Side chains at the interface of a minibinder and an Fe/B12-binding protein

The starting design is a helical minibinder of 69 residues, set against an Fe/B12 periplasmic-binding domain-containing protein from Micrococcaceae.

Target sequence: MKRTRLATRLTAVVAAAALALTGCSGNGDNNKGSSETIEIKHAQGTTQVPKKPEKIFSYDLASTDTLKALGTDVAGVAEFTYPEQMKYLEDDKYTKIGGPKEPDLEKVAAEKPDLIIISGRTADAYKDLSDIAPTIDMSVDATKPLESFEENTRSLAKIVDNEKEADEKLGELEKRIDEVKARAEKSDLTTMTLMVSGGKLTAYAKGSRFGIINDILGFKPAADVKASGPHGESVSFEFVKDKNPGAIFAIDRDQAIGESSGESAKQVLDNKLVNKTDAAKNNKIIYLDAANWYLVGYGLTTVPKMIDEVEKALD

Starting binder: NTQAELRARFRRIYRLLRRAEANGASSDRIDRIERRLEAVGEALKQHRRERRERFGPNSRYDEDSDDDQ

Modelled complex:
């Protein structure tokens, strides 16, 4: 395996040298028109990215979703328990490049991708991966989630030469956001976003990873909680009862990651204290698509679905 | 963190490999550097297997996730 990879490299170098006569391909590679690059700003800084890359490796399911919506398939993907709409990534044609927190650096180096895409779970491997190939971090900035998501979408579209399709889809999405935001602003409804894991509750609000609810769509929080980026605030069932939200958006983390040994979010939230809330009484406990909200995040296909789910609280 | 230390070692050896290639080093020297890189890559794979055997396959989301509380 390792010796086969080494022999393959030596064979490839010899074949490339024979085709490149007098080394002119080596001398000219940086100046070839097919090596056109564009500057991409992202969460880790600025990267020169080849235009229309053939071999894209993605550790980020949101970017994989966006690229597919723009007509581009990736060549390699991180190992995930894939959501239902992404189970096609299980096929062996997709190179598995390690877990989202445990990149397979040797395989990535051997495969020589043209572009590597990461996000939050992979962020601390940026230096390792960027030494191998151009690497961009498409993490969404939770302090400006809509702007950040749109910038990331346009960056990916620019890379794959499909900015027109991206502008059209983002334009449709902005109209949809404006419609739901107007309804949420006219409503007296207050909301609480809860992640449920291991029978425990964590609340999220503005400036968090689930900020599409409050920061983008303008739903009113029932409570101020200390939430920032990936981090929420641990809360009790008494807190939920006392704040009395008009709707609850529930994310079952254990379901999203394929853990089935404990109580579901539905079982946890069916209790005497939560049942006293207006959300429970009015059948406004909305169980969100756990995989899309927890594993995928802000993709060009998943964001419209998230909007549709959250809008149900207004019905 | 053992994974972070192994990744840093991988990065240093990989940069050495790239510099050696850019400077036209002999194939013997390239081979030696590649074997070092493979050894660190194998150590990283072993670390991942041991961690998954001990903590299960879902641990890839839990331990160092930005989503942990």
């Amino acid at each position: 395996m390792k010796r086969t990879r080494l022999a393959t490299r030596l064979t490839a170098v010899v074949a490339a040298a024979a085709l490149a006569l007098t080394g002119c391909s080596g001398n000219g590679d940086n100046n070839k028109g097919s090596s056109e690059t564009i500057e991409i700003k992202h969460a880790q800084g600025t990267t020169q990215v080849p235009k229309k890359p053939e071999k894209i490796f993605s550790y980020d399911l949101a970017s994989t979703d966006t690229l597919k919506a723009l007509g581009t398939d990736v060549a390699g993907v991180a190992e995930f328990t894939y959501p239902e709409q992404m189970k096609y990534l299980e096929d062996d044609k997709y190179t598995k490049i390690g877990g989202p927190k445990e990149p397979d650096l040797e395989k990535v180096a051997a495969e020589k991708p043209d572009l590597i895409i990461i996000s939050g779970r992979t962020a601390d491997a940026y230096k390792d991966l960027s030494d191998i190939a151009p690497t961009i971090d498409m993490s969404v900035d939770a302090t400006k989630p809509l702007e950040s998501f749109e910038e990331n979408t346009r960056s990916l579209a620019k890379i794959v030469d499909n900015e027109k399709e991206a502008d059209e889809k983002l334009g449709e999405l902005e109209k949809r956001i404006d419609e739901v935001k107007a309804r949420a602003e006219k409503s007296d409804l207050t909301t609480m976003t809860l992640m449920v894991s291991g029978g425990k509750l964590t609340a999220y609000a503005k400036g968090s990873r689930f900020g599409i609810i409050n920061d983008i769509l303008g739903f009113k929080p029932a409570a101020d909680v200390k939430a920032s980026g990936p981090h929420g605030e641990s809360v009790s069932f008494e807190f939920v009862k006392d704040k009395n939200p008009g709707a609850i958006f529930a994310i079952d983390r254990d379901q999203a990651i394929g853990e089935s040994s404990g109580e579901s979010a539905k079982q946890v939230l069916d209790n005497k204290l939560v049942n006293k809330t207006d959300a429970a009484k009015n059948n406004k406990i909305i169980y969100l698509d756990a995989a899309n909200w927890y594993l995928v995040g802000y993709g060009l296909t998943t964001v419209p679905k998230m909007i549709d789910e959250v809008e149900k609280a207004l019905d | 963190n053992t994974q972070a230390e192994l990744r840093a070692r991988f990065r240093r050896i990989y940069r050495l490999l790239r510099r050696a290639e850019a400077n036209g080093a002999s194939s013997d020297r390239i081979d030696r550097i590649e074997r070092r890189l493979e050894a660190v890559g194998e150590a990283l794979k072993q670390h991942r297997r041991e961690r998954r055997e001990r903590f299960g396959p879902n641990s890839r989301y839990d331990e160092d996730s930005d989503d942990d509380q």

All structures and outcomes here are computed from models of the interface, not measured.

In the binder's first helix, R7, R11 and R15 form salt bridges with an acidic patch made of target D124, D128 and D131. Binder F10 rests on target L105 and E106, and binder Y14 on target A109, D131 and I132. The second helix turns R48, R51 and R52 toward target E102, while Y61 of the third lies among target F80, P100, I257 and L295. Each candidate makes one replacement in the current lead, the best design so far.

Assuming the binder acquires E42A, the complex is predicted to be about as stable as before. This second-helix position only grazes target E106, whether as glutamate or alanine. Binder R48 loses its salt bridge to target D104, with no evident net cost.

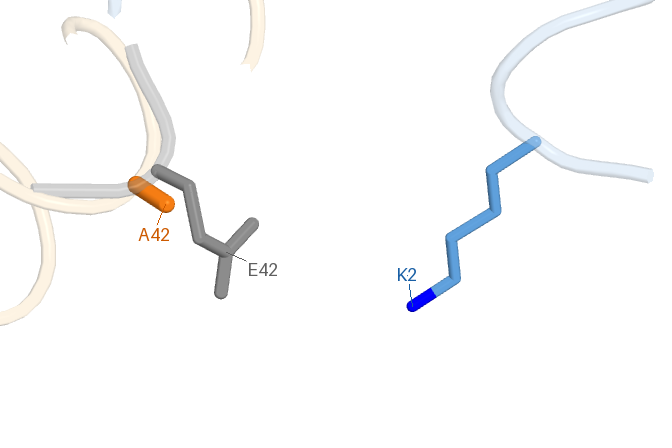
E42A near target K2, with the old side chain gray, the new one orange and target residues blue. Only one of the repeated predictions is pictured each time, with dashes for its possible hydrogen bonds; a bond that most other predictions lack is treated as absent in the text.

In silico, the D31W variant's affinity is on par with the current lead. Neither side chain holds a lasting target contact from this second-helix site, so the large ring apparently has nothing to bury itself against.

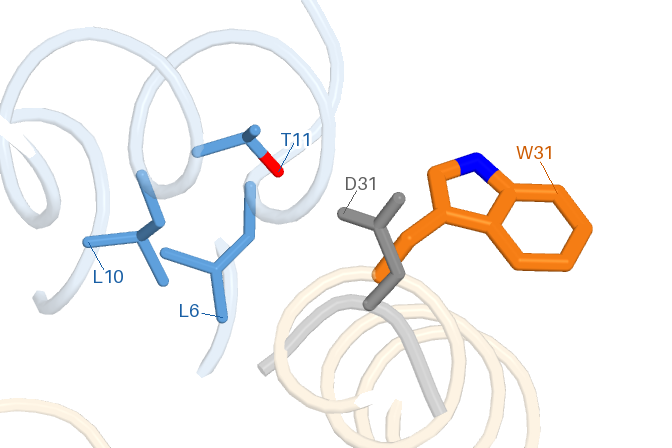
D31W with target L6, L10 and T11.

With L44V, predicted affinity is sharply down. The second-helix leucine only brushes target L105, and the variant cannot be placed reliably, so contacts do not explain the drop. Valine is shorter and less suited to helices, and may disturb the binder's own packing.

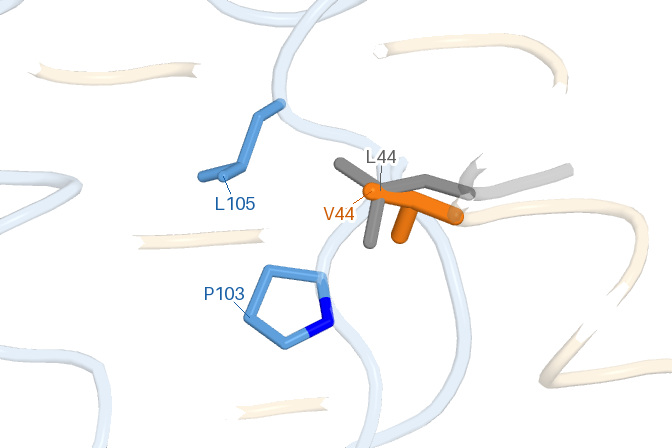
L44V with target P103 and L105.

From what the model says, Y14D likely diminishes binding greatly. The first-helix tyrosine covers target A109, D131 and I132, whereas the aspartate variant has no dependable bound arrangement. Losing the ring and bringing negative charge toward D131 could both contribute.

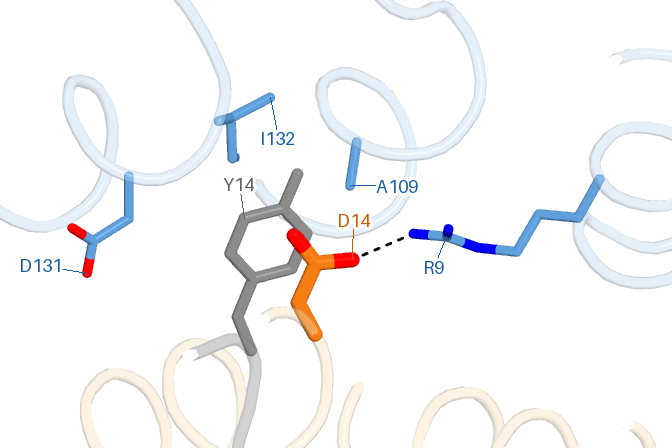
Y14D with target R9, A109, D131 and I132.

Carrying D31P, the binder is expected to bind like the current lead. Proline, like the aspartate, stays clear of the target. It often strains a helix, and nearby binder E34 does let go of target L6, but the interface seems to tolerate this.

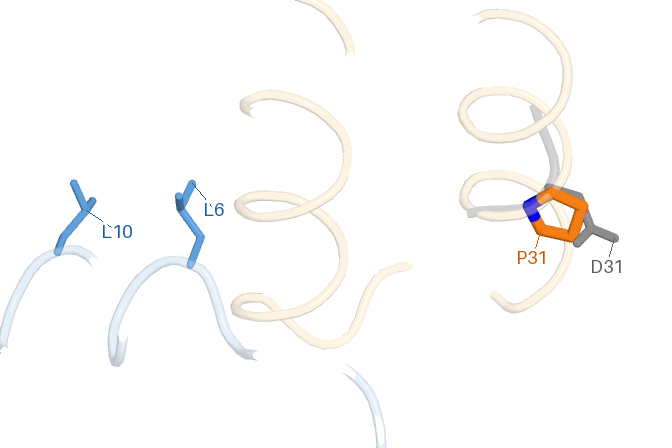
D31P with target L6 and L10.

Following R7H, the binder is predicted to hold the target less tightly. The first-helix arginine forms salt bridges with target D124 and D128. Histidine hydrogen-bonds to D128 and touches target P103 and L105 as the binder shifts, but the bridges are gone. A short, mostly neutral side chain probably serves this acidic patch less well.

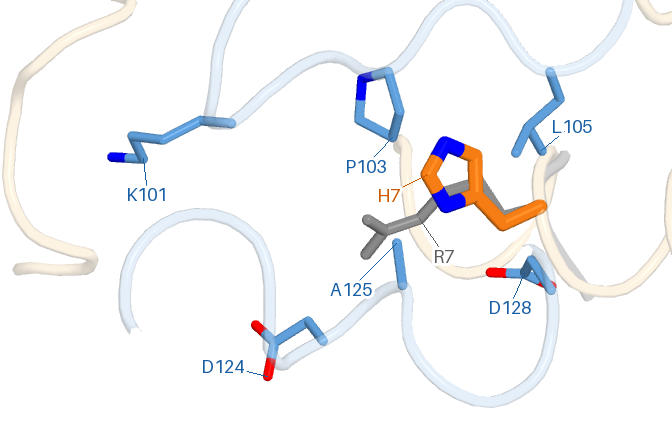
R7H with target P103, L105, D124 and D128.

If the binder takes on Y61F, the modelled complex is about as stable as before. The third-helix ring still sits against target F80, P100 and I257. The hydrogen bond to the backbone of target T81 disappears, while the binder backbone gains one to target R121, suggesting that the hydroxyl is dispensable.

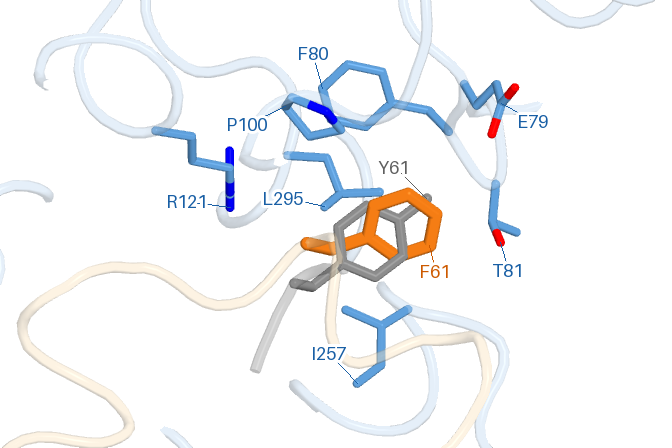
Y61F with target F80, T81, P100, R121 and I257.

The computed affinity of the R48Y variant improves greatly over the current lead, which until now is the starting design. The second-helix arginine lies against target E102, hydrogen-bonds to its backbone and pairs with target D104. Tyrosine keeps only the packing on E102. The binder shifts, its K45 takes over the bridge to D104, and its R51 releases E102. The gain may come from this reseating as much as from the ring itself. R48Y is carried forward.

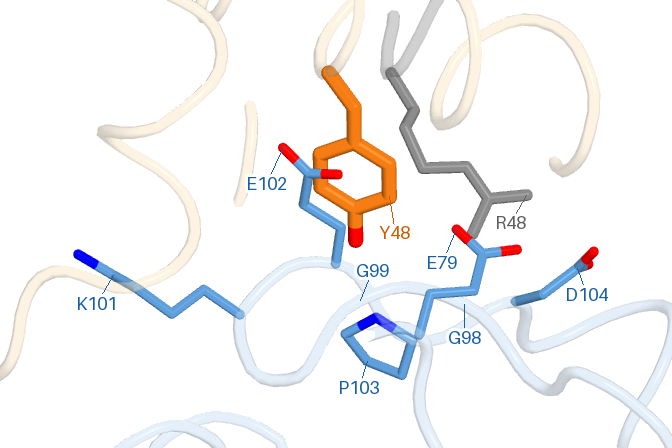
R48Y with target K101, E102, P103 and D104.

With F10M, predicted affinity is down from the new lead. Both side chains reach from the first helix to target L105 and E106, so the partners alone do not explain the loss. A rigid ring may cover this surface better than flexible methionine.

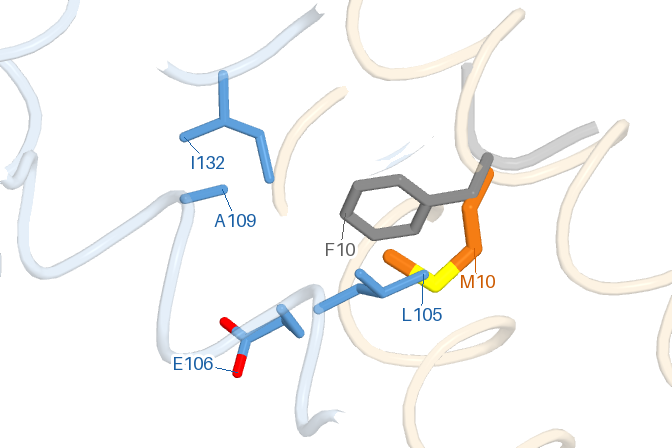
F10M with target L105, E106, A109 and I132.

The model suggests that R11L weakens binding. Leucine at this first-helix site touches target D128, D131 and I132, but cannot keep the arginine's salt bridge to D128. Extra nonpolar packing appears nearby, including binder F10 on target A109, yet seemingly fails to repay the lost charge pair.

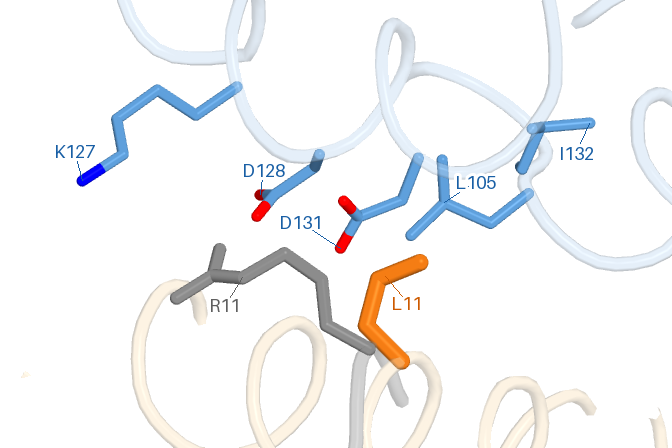
R11L with target K127, D128, D131 and I132.

Carrying N58D, the binder is predicted to bind about as well as the current lead. The third-helix asparagine hydrogen-bonds to target E259 and the backbone of target I257. Aspartate stays against I257 but drops those bonds and puts a negative charge near E259. The binder shifts, which perhaps absorbs the penalty.

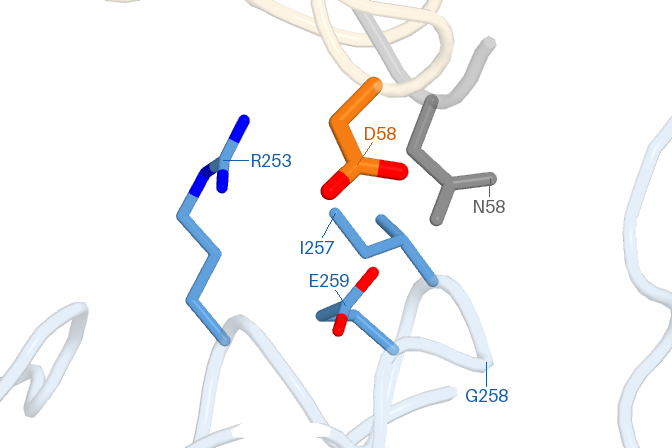
N58D with target R253, I257, G258 and E259.

Following E38H, the binder is expected to hold the target more tightly. The second-helix glutamate sits against target E106, acid beside acid. Histidine keeps that contact and adds a hydrogen bond, plausibly turning repulsion into attraction. Elsewhere, binder N58 bonds to the backbone of target G258, and binder R60 pairs with target E102. E38H joins R48Y in the current lead.

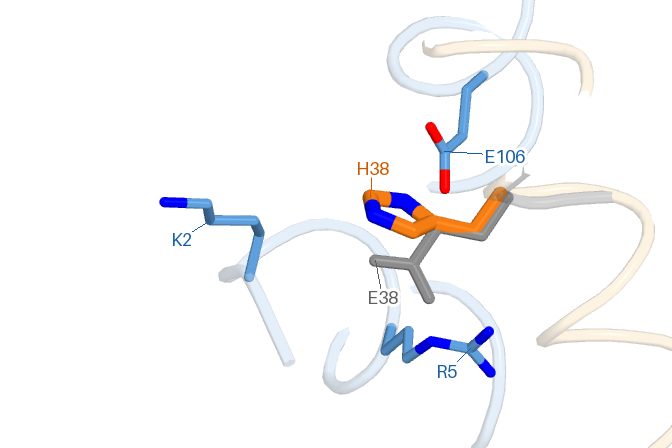
E38H with target K2, R5 and E106.

Assuming the binder acquires A4R, the complex's predicted stability is about unchanged. Neither residue engages the target from this spot early in the first helix. Added positive charge seems to need a partner within reach.

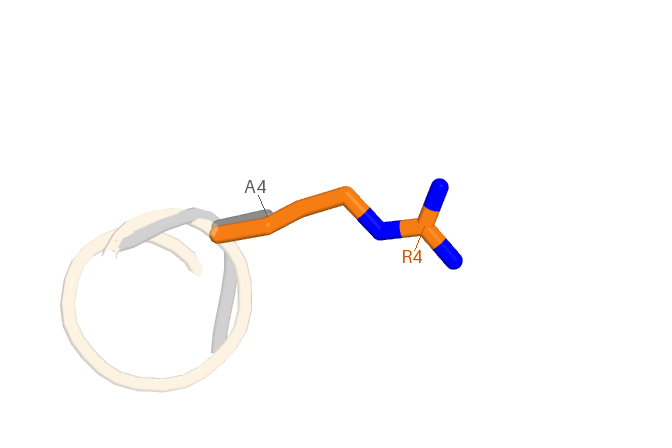
A4R, with no target residue close enough to draw.

In silico, the D31E candidate's affinity is level with the current lead. The second-helix aspartate now skims target R5, and glutamate makes no lasting contact. As with tryptophan and proline, the position appears too peripheral to matter.

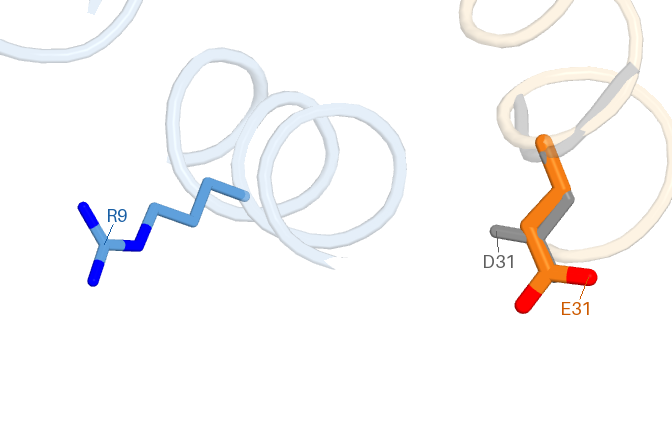
D31E with target R9.

With S65T, predicted affinity is flat. The serine, in the binder's terminal loop, has no regular partner, and threonine only grazes target K101, probably too lightly to count.

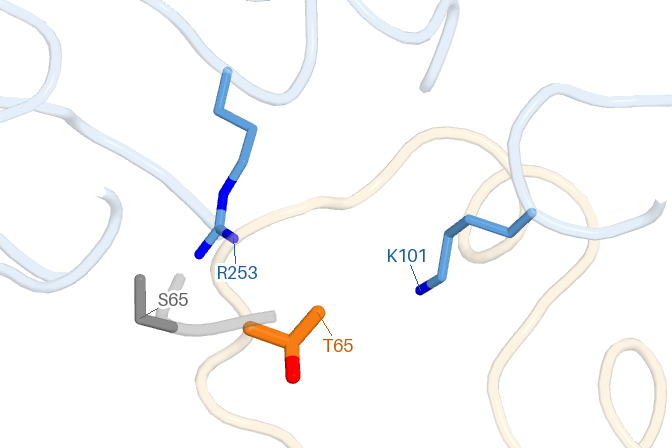
S65T with target K101 and R253, the old binder overlaid on the new pose.

From what the model says, E63P likely has little effect on binding. This loop glutamate forms salt bridges with target R121 and R209 and a backbone hydrogen bond to target Y294. Proline gives these up and rests on target R121 and P230. New contacts, binder Y61 with target L295 and binder D64 with target H231, may compensate.

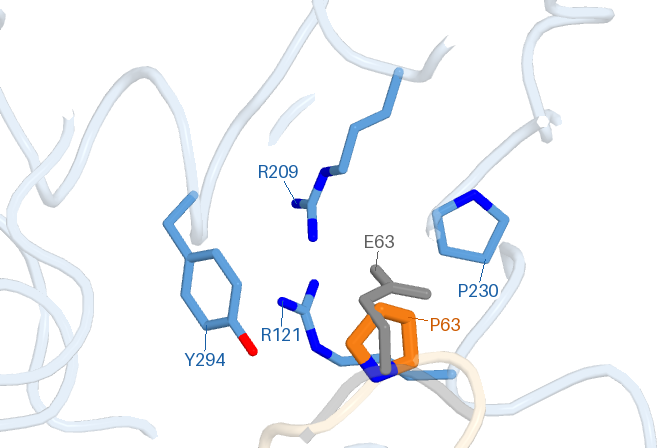
E63P with target R121, R209, P230 and Y294.

Carrying R11Y, the binder is predicted to bind worse than the current lead. Tyrosine at this first-helix site touches only target D131, giving up the packing on target K127 and the salt bridge to target D128. Leucine also loses that bridge, which points to the charge as the useful feature.

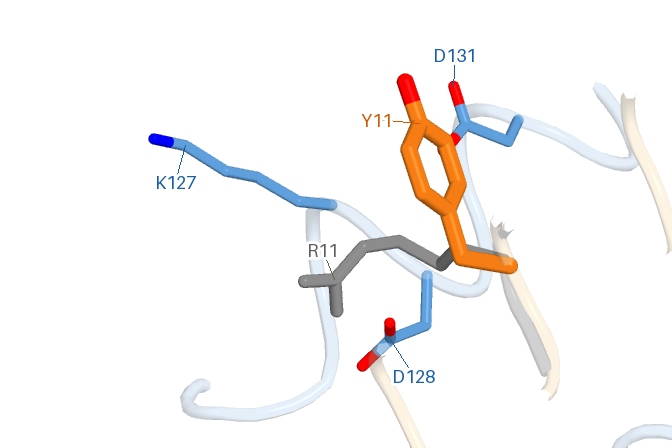
R11Y with target K127, D128 and D131.

The best design overall is E38H/R48Y, predicted to bind far better than the start.

Final binder: NTQAELRARFRRIYRLLRRAEANGASSDRIDRIERRLHAVGEALKQHYRERRERFGPNSRYDEDSDDDQ

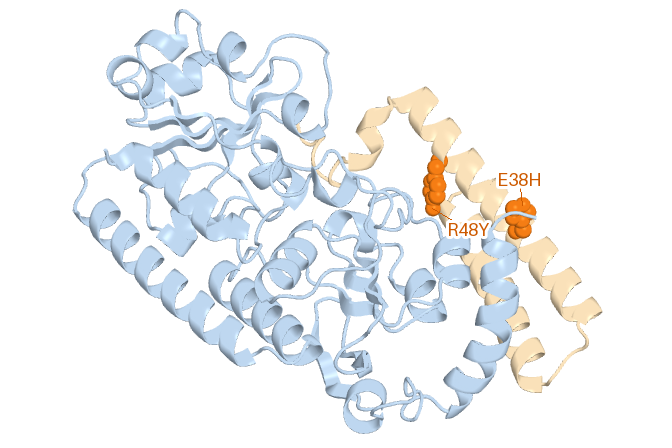
The final complex, with the target pale blue, the binder pale orange and the side chains of binder H38 and Y48 as orange spheres.

For this target, the predictions favor a first helix that combines positive charge with aromatic packing: arginines at binder positions 7 and 11 facing target D124 and D128, F10 on target L105 and E106, and Y14 on target A109, D131 and I132. On the second helix they favor histidine at 38 beside target E106, leucine at 44, and tyrosine at 48 against target E102, with binder K45 pairing with target D104. At binder position 61, either tyrosine or phenylalanine suits the nonpolar patch around target F80.

The predictions argue against removing the charge at binder positions 7 or 11, giving up the rings at 10 or 14, shortening 44 to valine, or leaving an acid at 38. The replacements tried at 4, 31, 42, 58, 63 and 65 make little computed difference, so these positions offer some freedom but no evident gain.